The target is a DUF429 domain-containing protein from Bacillaceae.

Target sequence: MVYLTLRGIKLTREIENLPKAFPISIVEVHPGAAIGARVTEKELEYVLTYKKNLSSRKYLKNWFEQQNVTGLPNGVENESHSIDSCAAALAAWHWADPSLNPKWIFSAQPPLHPFDYCC

Starting nanobody, numbered sequentially: QVQLVESGGGLVQVGGSLRLSCVVSGSISDKYIFGWYRQAPGKRREMVADIFRAGGTDYAGSVKGRFTISRDNAKKTSYLQMNNVKPEDTGVYYCRLLSYDDYWGQGTQVTVSS

Every structure and effect described here comes from computational prediction rather than measurement.

The first round pairs I33D in CDR1 with F52Y in CDR2, and is predicted to underperform the starting design by a wide margin. Originally, the binder's Ile33 rests on target Thr49, and its Phe52 lies against target Glu45, Tyr46, Ser55 and Ser56. The variant has no reliable placement. Burying a new charge or hydroxyl could be costly, but either substitution may be responsible.

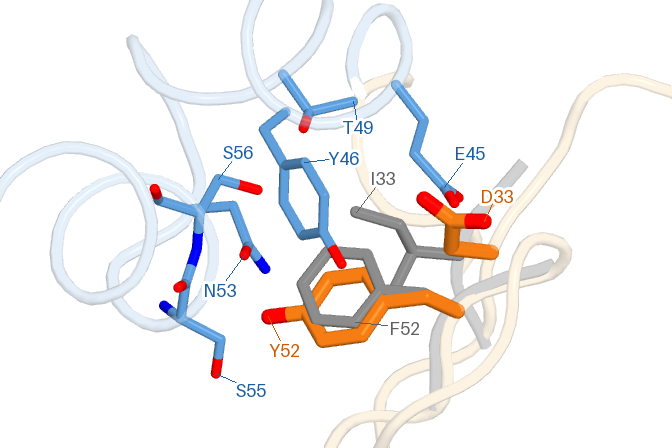
I33D and F52Y on the earlier pose near target Glu45, Tyr46, Thr49 and Ser55, with old side chains gray, new ones orange and target residues blue. Throughout, dashed lines are the polar contacts of just the one model drawn; the description keeps to bonds found in a majority of the models.

With A54Y and G56W in CDR2, predicted binding goes up. Binder Ala54 only grazed target Glu45, and Gly56 had no lasting contact. Now Tyr54 leans on target Lys42, while Trp56 covers target Tyr46, Ser55 and Tyr59, a partly aromatic surface well suited to a broad indole ring. Both substitutions enter the working design.

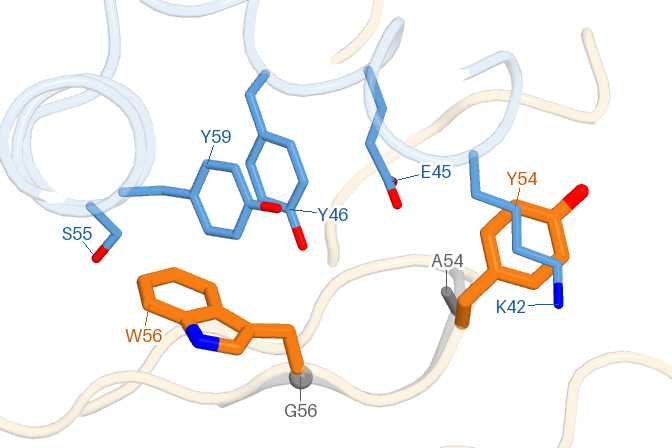
A54Y and G56W with target Lys42, Glu45, Tyr46, Ser55 and Tyr59.

Computationally, the binder carrying Y54I and the CDR3 substitution R96K binds less favorably than the working design. Ile54 still reaches target Lys42 and adds Tyr46, which binder Trp56 loses. The shorter Lys96 gives up the arginine's hydrogen bond to the backbone of target Lys52. New hydrogen bonds from binder Arg53 to target Glu41, and from binder Ser99 and Tyr100 to target Lys52, apparently do not compensate.

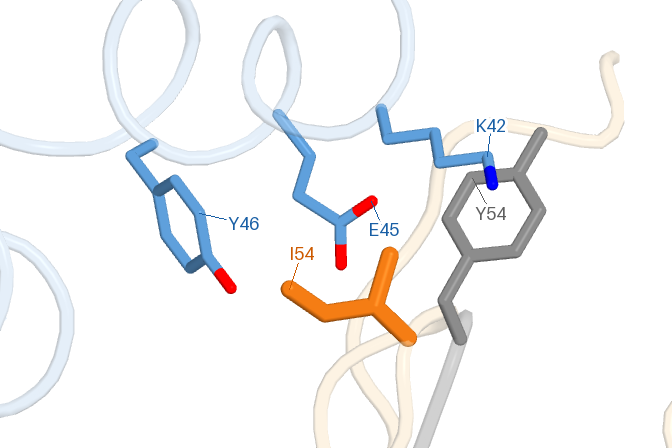
Y54I with target Lys42, Glu45 and Tyr46.

The form with Y54I and W56Y is expected to grip the target less tightly. Binder Ile54 keeps the contact with target Lys42, and binder Tyr100 picks up target Leu48. However, Tyr56 merely brushes target Tyr46, where tryptophan spanned Tyr46, Ser55 and Tyr59. The smaller ring is a plausible cause, though the isoleucine may contribute.

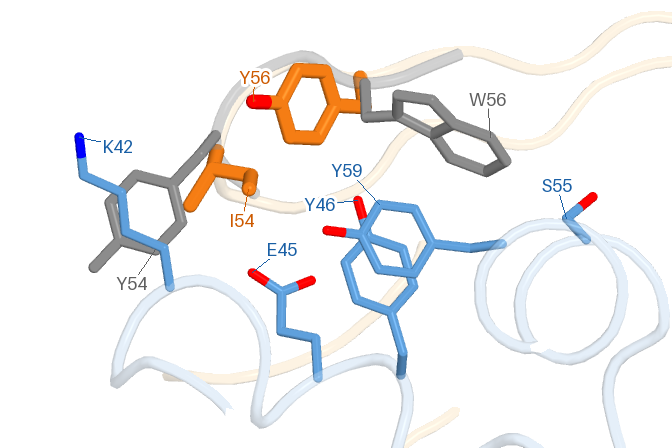
Y54I and W56Y with target Lys42, Tyr46, Ser55 and Tyr59.

Y32K in CDR1 with D58E in CDR2 is likely a major setback, and yields no dependable model of the complex. Binder Tyr32 had only skimmed target Glu45, whereas binder Asp58 sat against target Ser55, hydrogen bonded to it and formed a salt bridge with target Lys58. Glutamate keeps the charge, but its extra length may spoil that geometry. The effect of Lys32 cannot be separated.

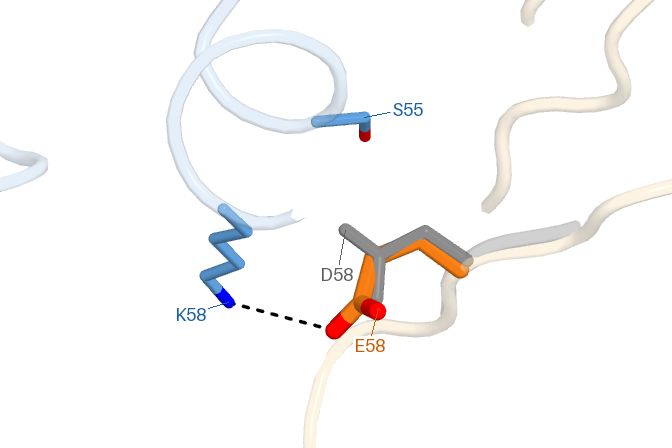
D58E with target Ser55 and Lys58.

D58A with L98F in CDR3 likely makes a much looser binder than the working design. Alanine cannot supply the aspartate's hydrogen bond or salt bridge, and phenylalanine may crowd the spot where binder Leu98 meets target Thr49, Lys52 and Asn53. Without a credible pose, both explanations remain conjecture.

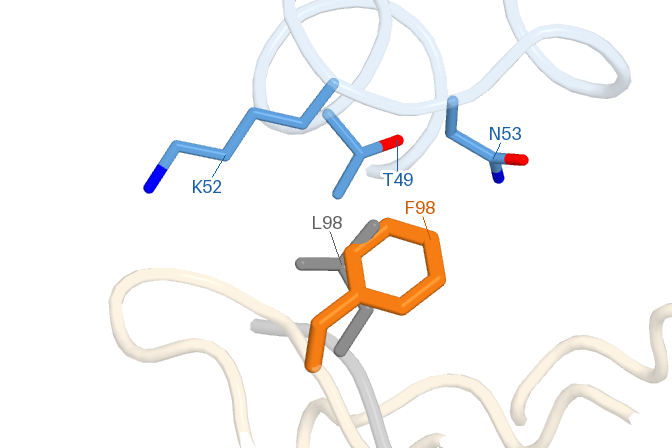
L98F with target Thr49, Lys52 and Asn53.

F52I with Y100R in CDR3 is predicted to match the working design. Binder Ile52 holds target Glu45 and Tyr46 but releases Ser55 and Ser56. Binder Asp50 and Trp56 also stop packing against target Ser55, and Asp50 loses its hydrogen bond to target Asn53. In exchange, Arg100 lies on target Leu48, where tyrosine had only grazed target Lys52; binder Lys31 gains target Leu44 and Glu45, and binder Ile33 gains Glu45. These shifts may cancel, and the pair is not kept.

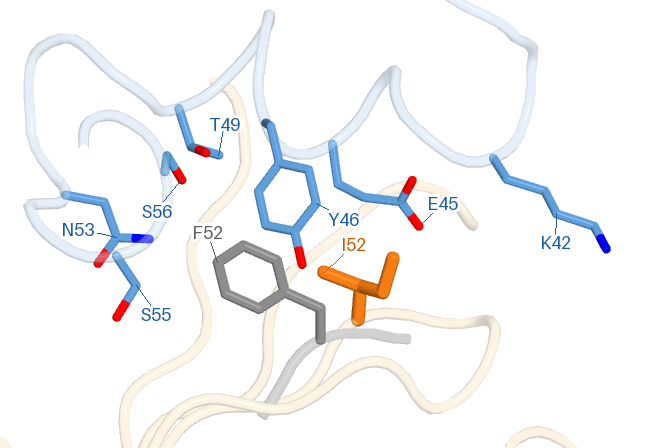
F52I with target Glu45, Tyr46, Ser55 and Ser56.

With Y32S and F52R, predicted binding falls sharply, and the binder finds no convincing position. Serine removes a ring from beside target Glu45, while arginine puts a charge where binder Phe52 lay on target Tyr46 and its neighbors. Shielding that charge from water could be expensive even with Glu45 nearby, but neither substitution is tested alone.

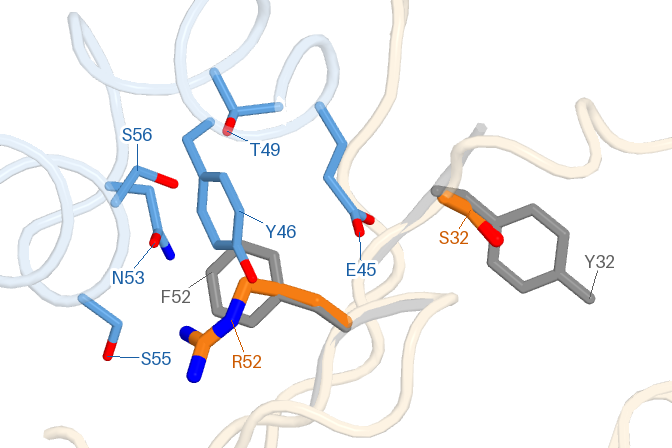
Y32S and F52R on the earlier pose near target Glu45, Tyr46, Thr49 and Ser55.

In the calculations, the binder carrying F52G and L98N binds far less favorably. Gly52 hardly reaches target Glu45 and Tyr46. Asn98 keeps target Thr49 and hydrogen bonds to target Asn53, but drops the leucine's contact with target Lys52, and binder Asp50 loses its own bond to Asn53. Although binder Lys31 settles on target Leu44, Glu45 and Leu48, this probably cannot replace the lost hydrophobic packing.

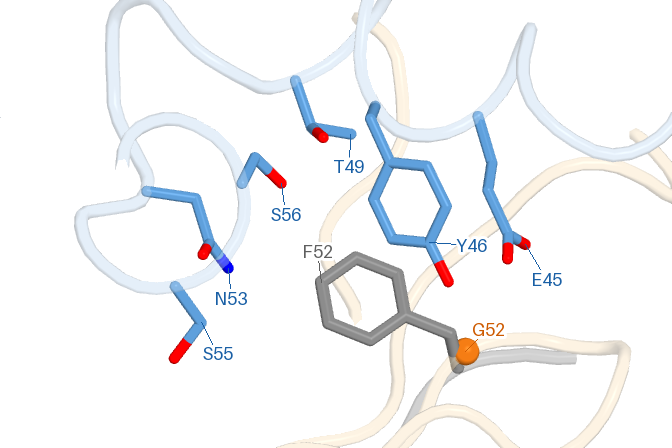
F52G with target Glu45, Tyr46, Ser55 and Ser56.

The Y54G form is expected to grip the target about as tightly as the working design. Glycine gives up target Lys42 and only skims Glu45, while binder Tyr100 gains target Leu48. The ring at binder position 54 thus seems dispensable, which points to Trp56 as the main source of the second round's gain. Tyr54 stays in the working design.

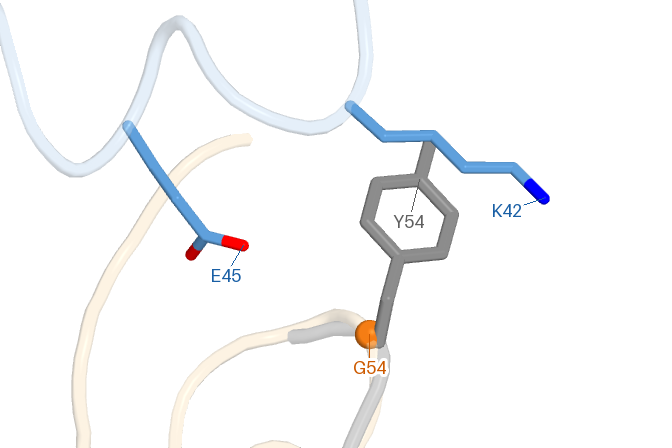
Y54G with target Lys42 and Glu45.

Y54K is likely a setback. Where the binder's tyrosine rested on target Lys42, lysine makes only glancing contact with Lys42 and Glu45. Since glycine is tolerated, lost packing is an insufficient explanation; repulsion from target Lys42 may be the difference.

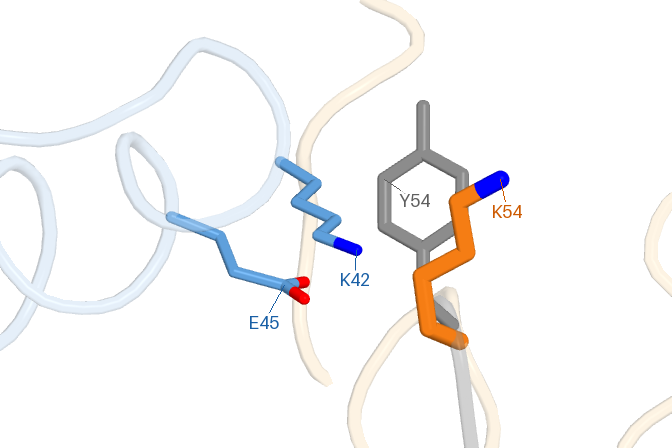
Y54K with target Lys42 and Glu45.

Y59W in CDR2 likely leaves the binder neither tighter nor looser, and is not retained. Binder Tyr59 scarcely meets target Lys58, and tryptophan makes no persistent contact. A larger ring presumably offers little without a surface to cover.

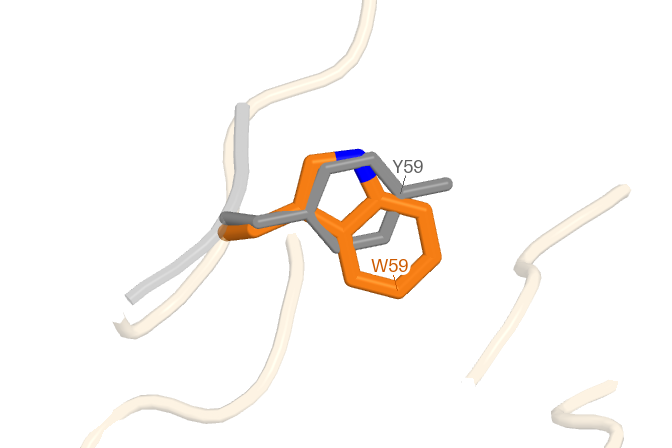
Y59W, with no target residue close enough to be drawn.

Y54W with D58L is predicted to fall far short of the working design, and no trustworthy pose emerges. Tryptophan adds bulk where tyrosine met target Lys42, and leucine cannot reproduce the aspartate's polar bonds to target Ser55 and Lys58. Every replacement of binder Asp58 so far accompanies a large loss, which implicates it, although each comes with a second substitution.

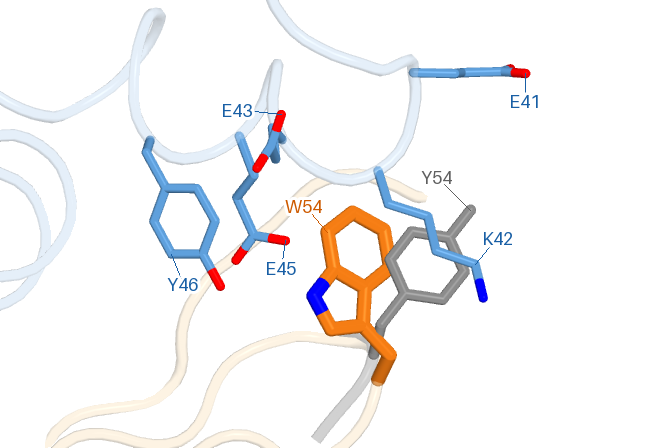
Y54W with target Glu41, Lys42, Glu43, Glu45 and Tyr46.

With D50H in CDR2, predicted binding drops steeply. Binder Asp50 nestled against target Ser55 and hydrogen bonded to both Ser55 and Asn53; the histidine variant cannot be placed with confidence. This substitution acts alone, and suggests that the site needs a compact carboxylate that a bulkier, mostly neutral imidazole cannot mimic.

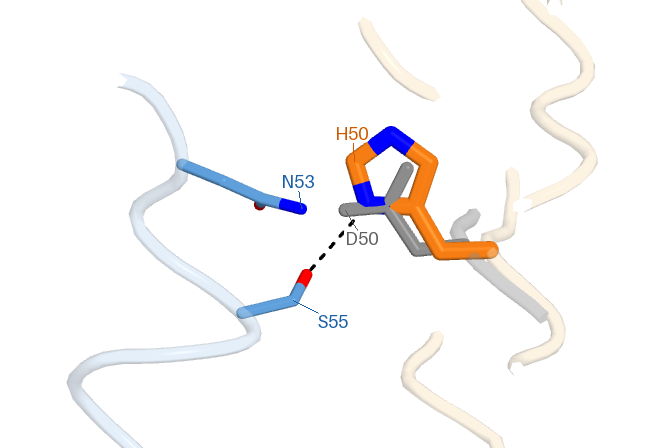
D50H with target Asn53 and Ser55.

Computationally, the binder carrying I33L binds more favorably than the working design. Leucine rests on target Thr49 just as isoleucine did, so the contacts do not explain the gain. Moving the branch away from the backbone may simply improve the fit. Leu33 is carried forward.

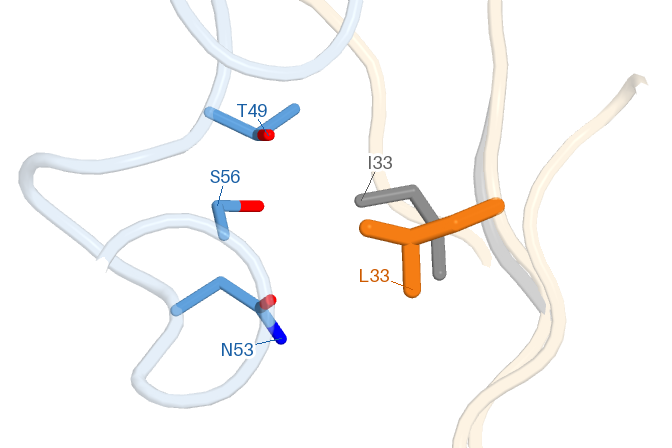
I33L with target Thr49, Asn53 and Ser56.

The form with K31I and Y32F in CDR1 is expected to grip the target more tightly still. Binder Lys31 had only brushed target Glu41, and Ile31 has no stable contact. Phe32, however, lies across target Glu45, Leu48 and Thr49, where tyrosine barely reached Glu45. Binder Leu33 takes over contact with target Asn53 from Leu98, and binder Tyr54 adds target Glu45. Shedding the hydroxyl may let the ring settle onto the helix, though a contribution from Ile31 cannot be excluded. Both substitutions are kept.

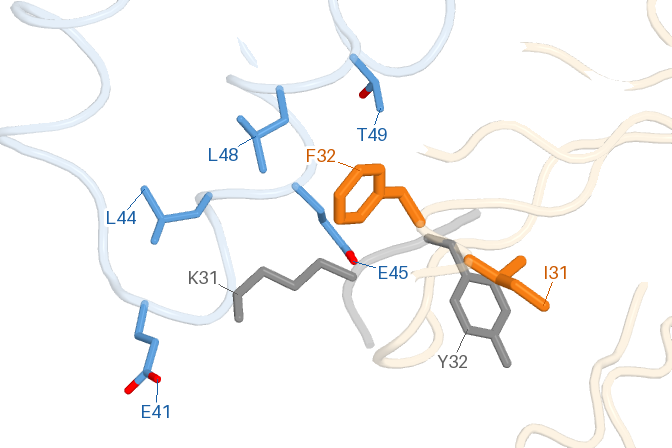
K31I and Y32F with target Glu41, Leu44, Glu45, Leu48 and Thr49.

The best design overall combines K31I, Y32F, I33L, A54Y and G56W. It is predicted to bind far better than the start, with moderate confidence in the modelled interface.

Final sequence: QVQLVESGGGLVQVGGSLRLSCVVSGSISDIFLFGWYRQAPGKRREMVADIFRYGWTDYAGSVKGRFTISRDNAKKTSYLQMNNVKPEDTGVYYCRLLSYDDYWGQGTQVTVSS

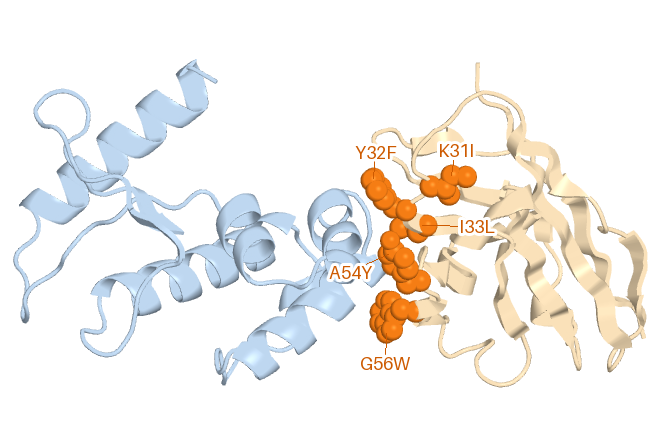
The final complex, with the target pale blue, the binder pale orange and side chains that differ from the start as orange spheres.

For this target, the predictions favor hydrophobic cover along the helix bearing Glu45, Tyr46, Leu48 and Thr49. On the binder, that means phenylalanine at 32, leucine at 33 and 98, and a sizeable nonpolar residue at 52, where phenylalanine serves and isoleucine is tolerated alongside Y100R. Tryptophan at binder position 56 extends the cover across target Tyr46, Ser55 and Tyr59.

The favored polar anchors are binder Asp50 and Asp58 around target Ser55, with Asp58 also pairing with target Lys58. Binder Arg96 bonds to the backbone of target Lys52, and the backbone of binder Arg53 to target Glu45. Binder position 54 accepts tyrosine or glycine, and enlarging binder Tyr59 brings no predicted benefit. The predictions argue directly against histidine at binder position 50 and lysine at 54. On the weaker evidence of paired substitutions, they also discourage replacing Asp58 or Arg96, shrinking Trp56, stripping the side chain from 52, and putting polar or charged residues at 32, 33, 52 or 98.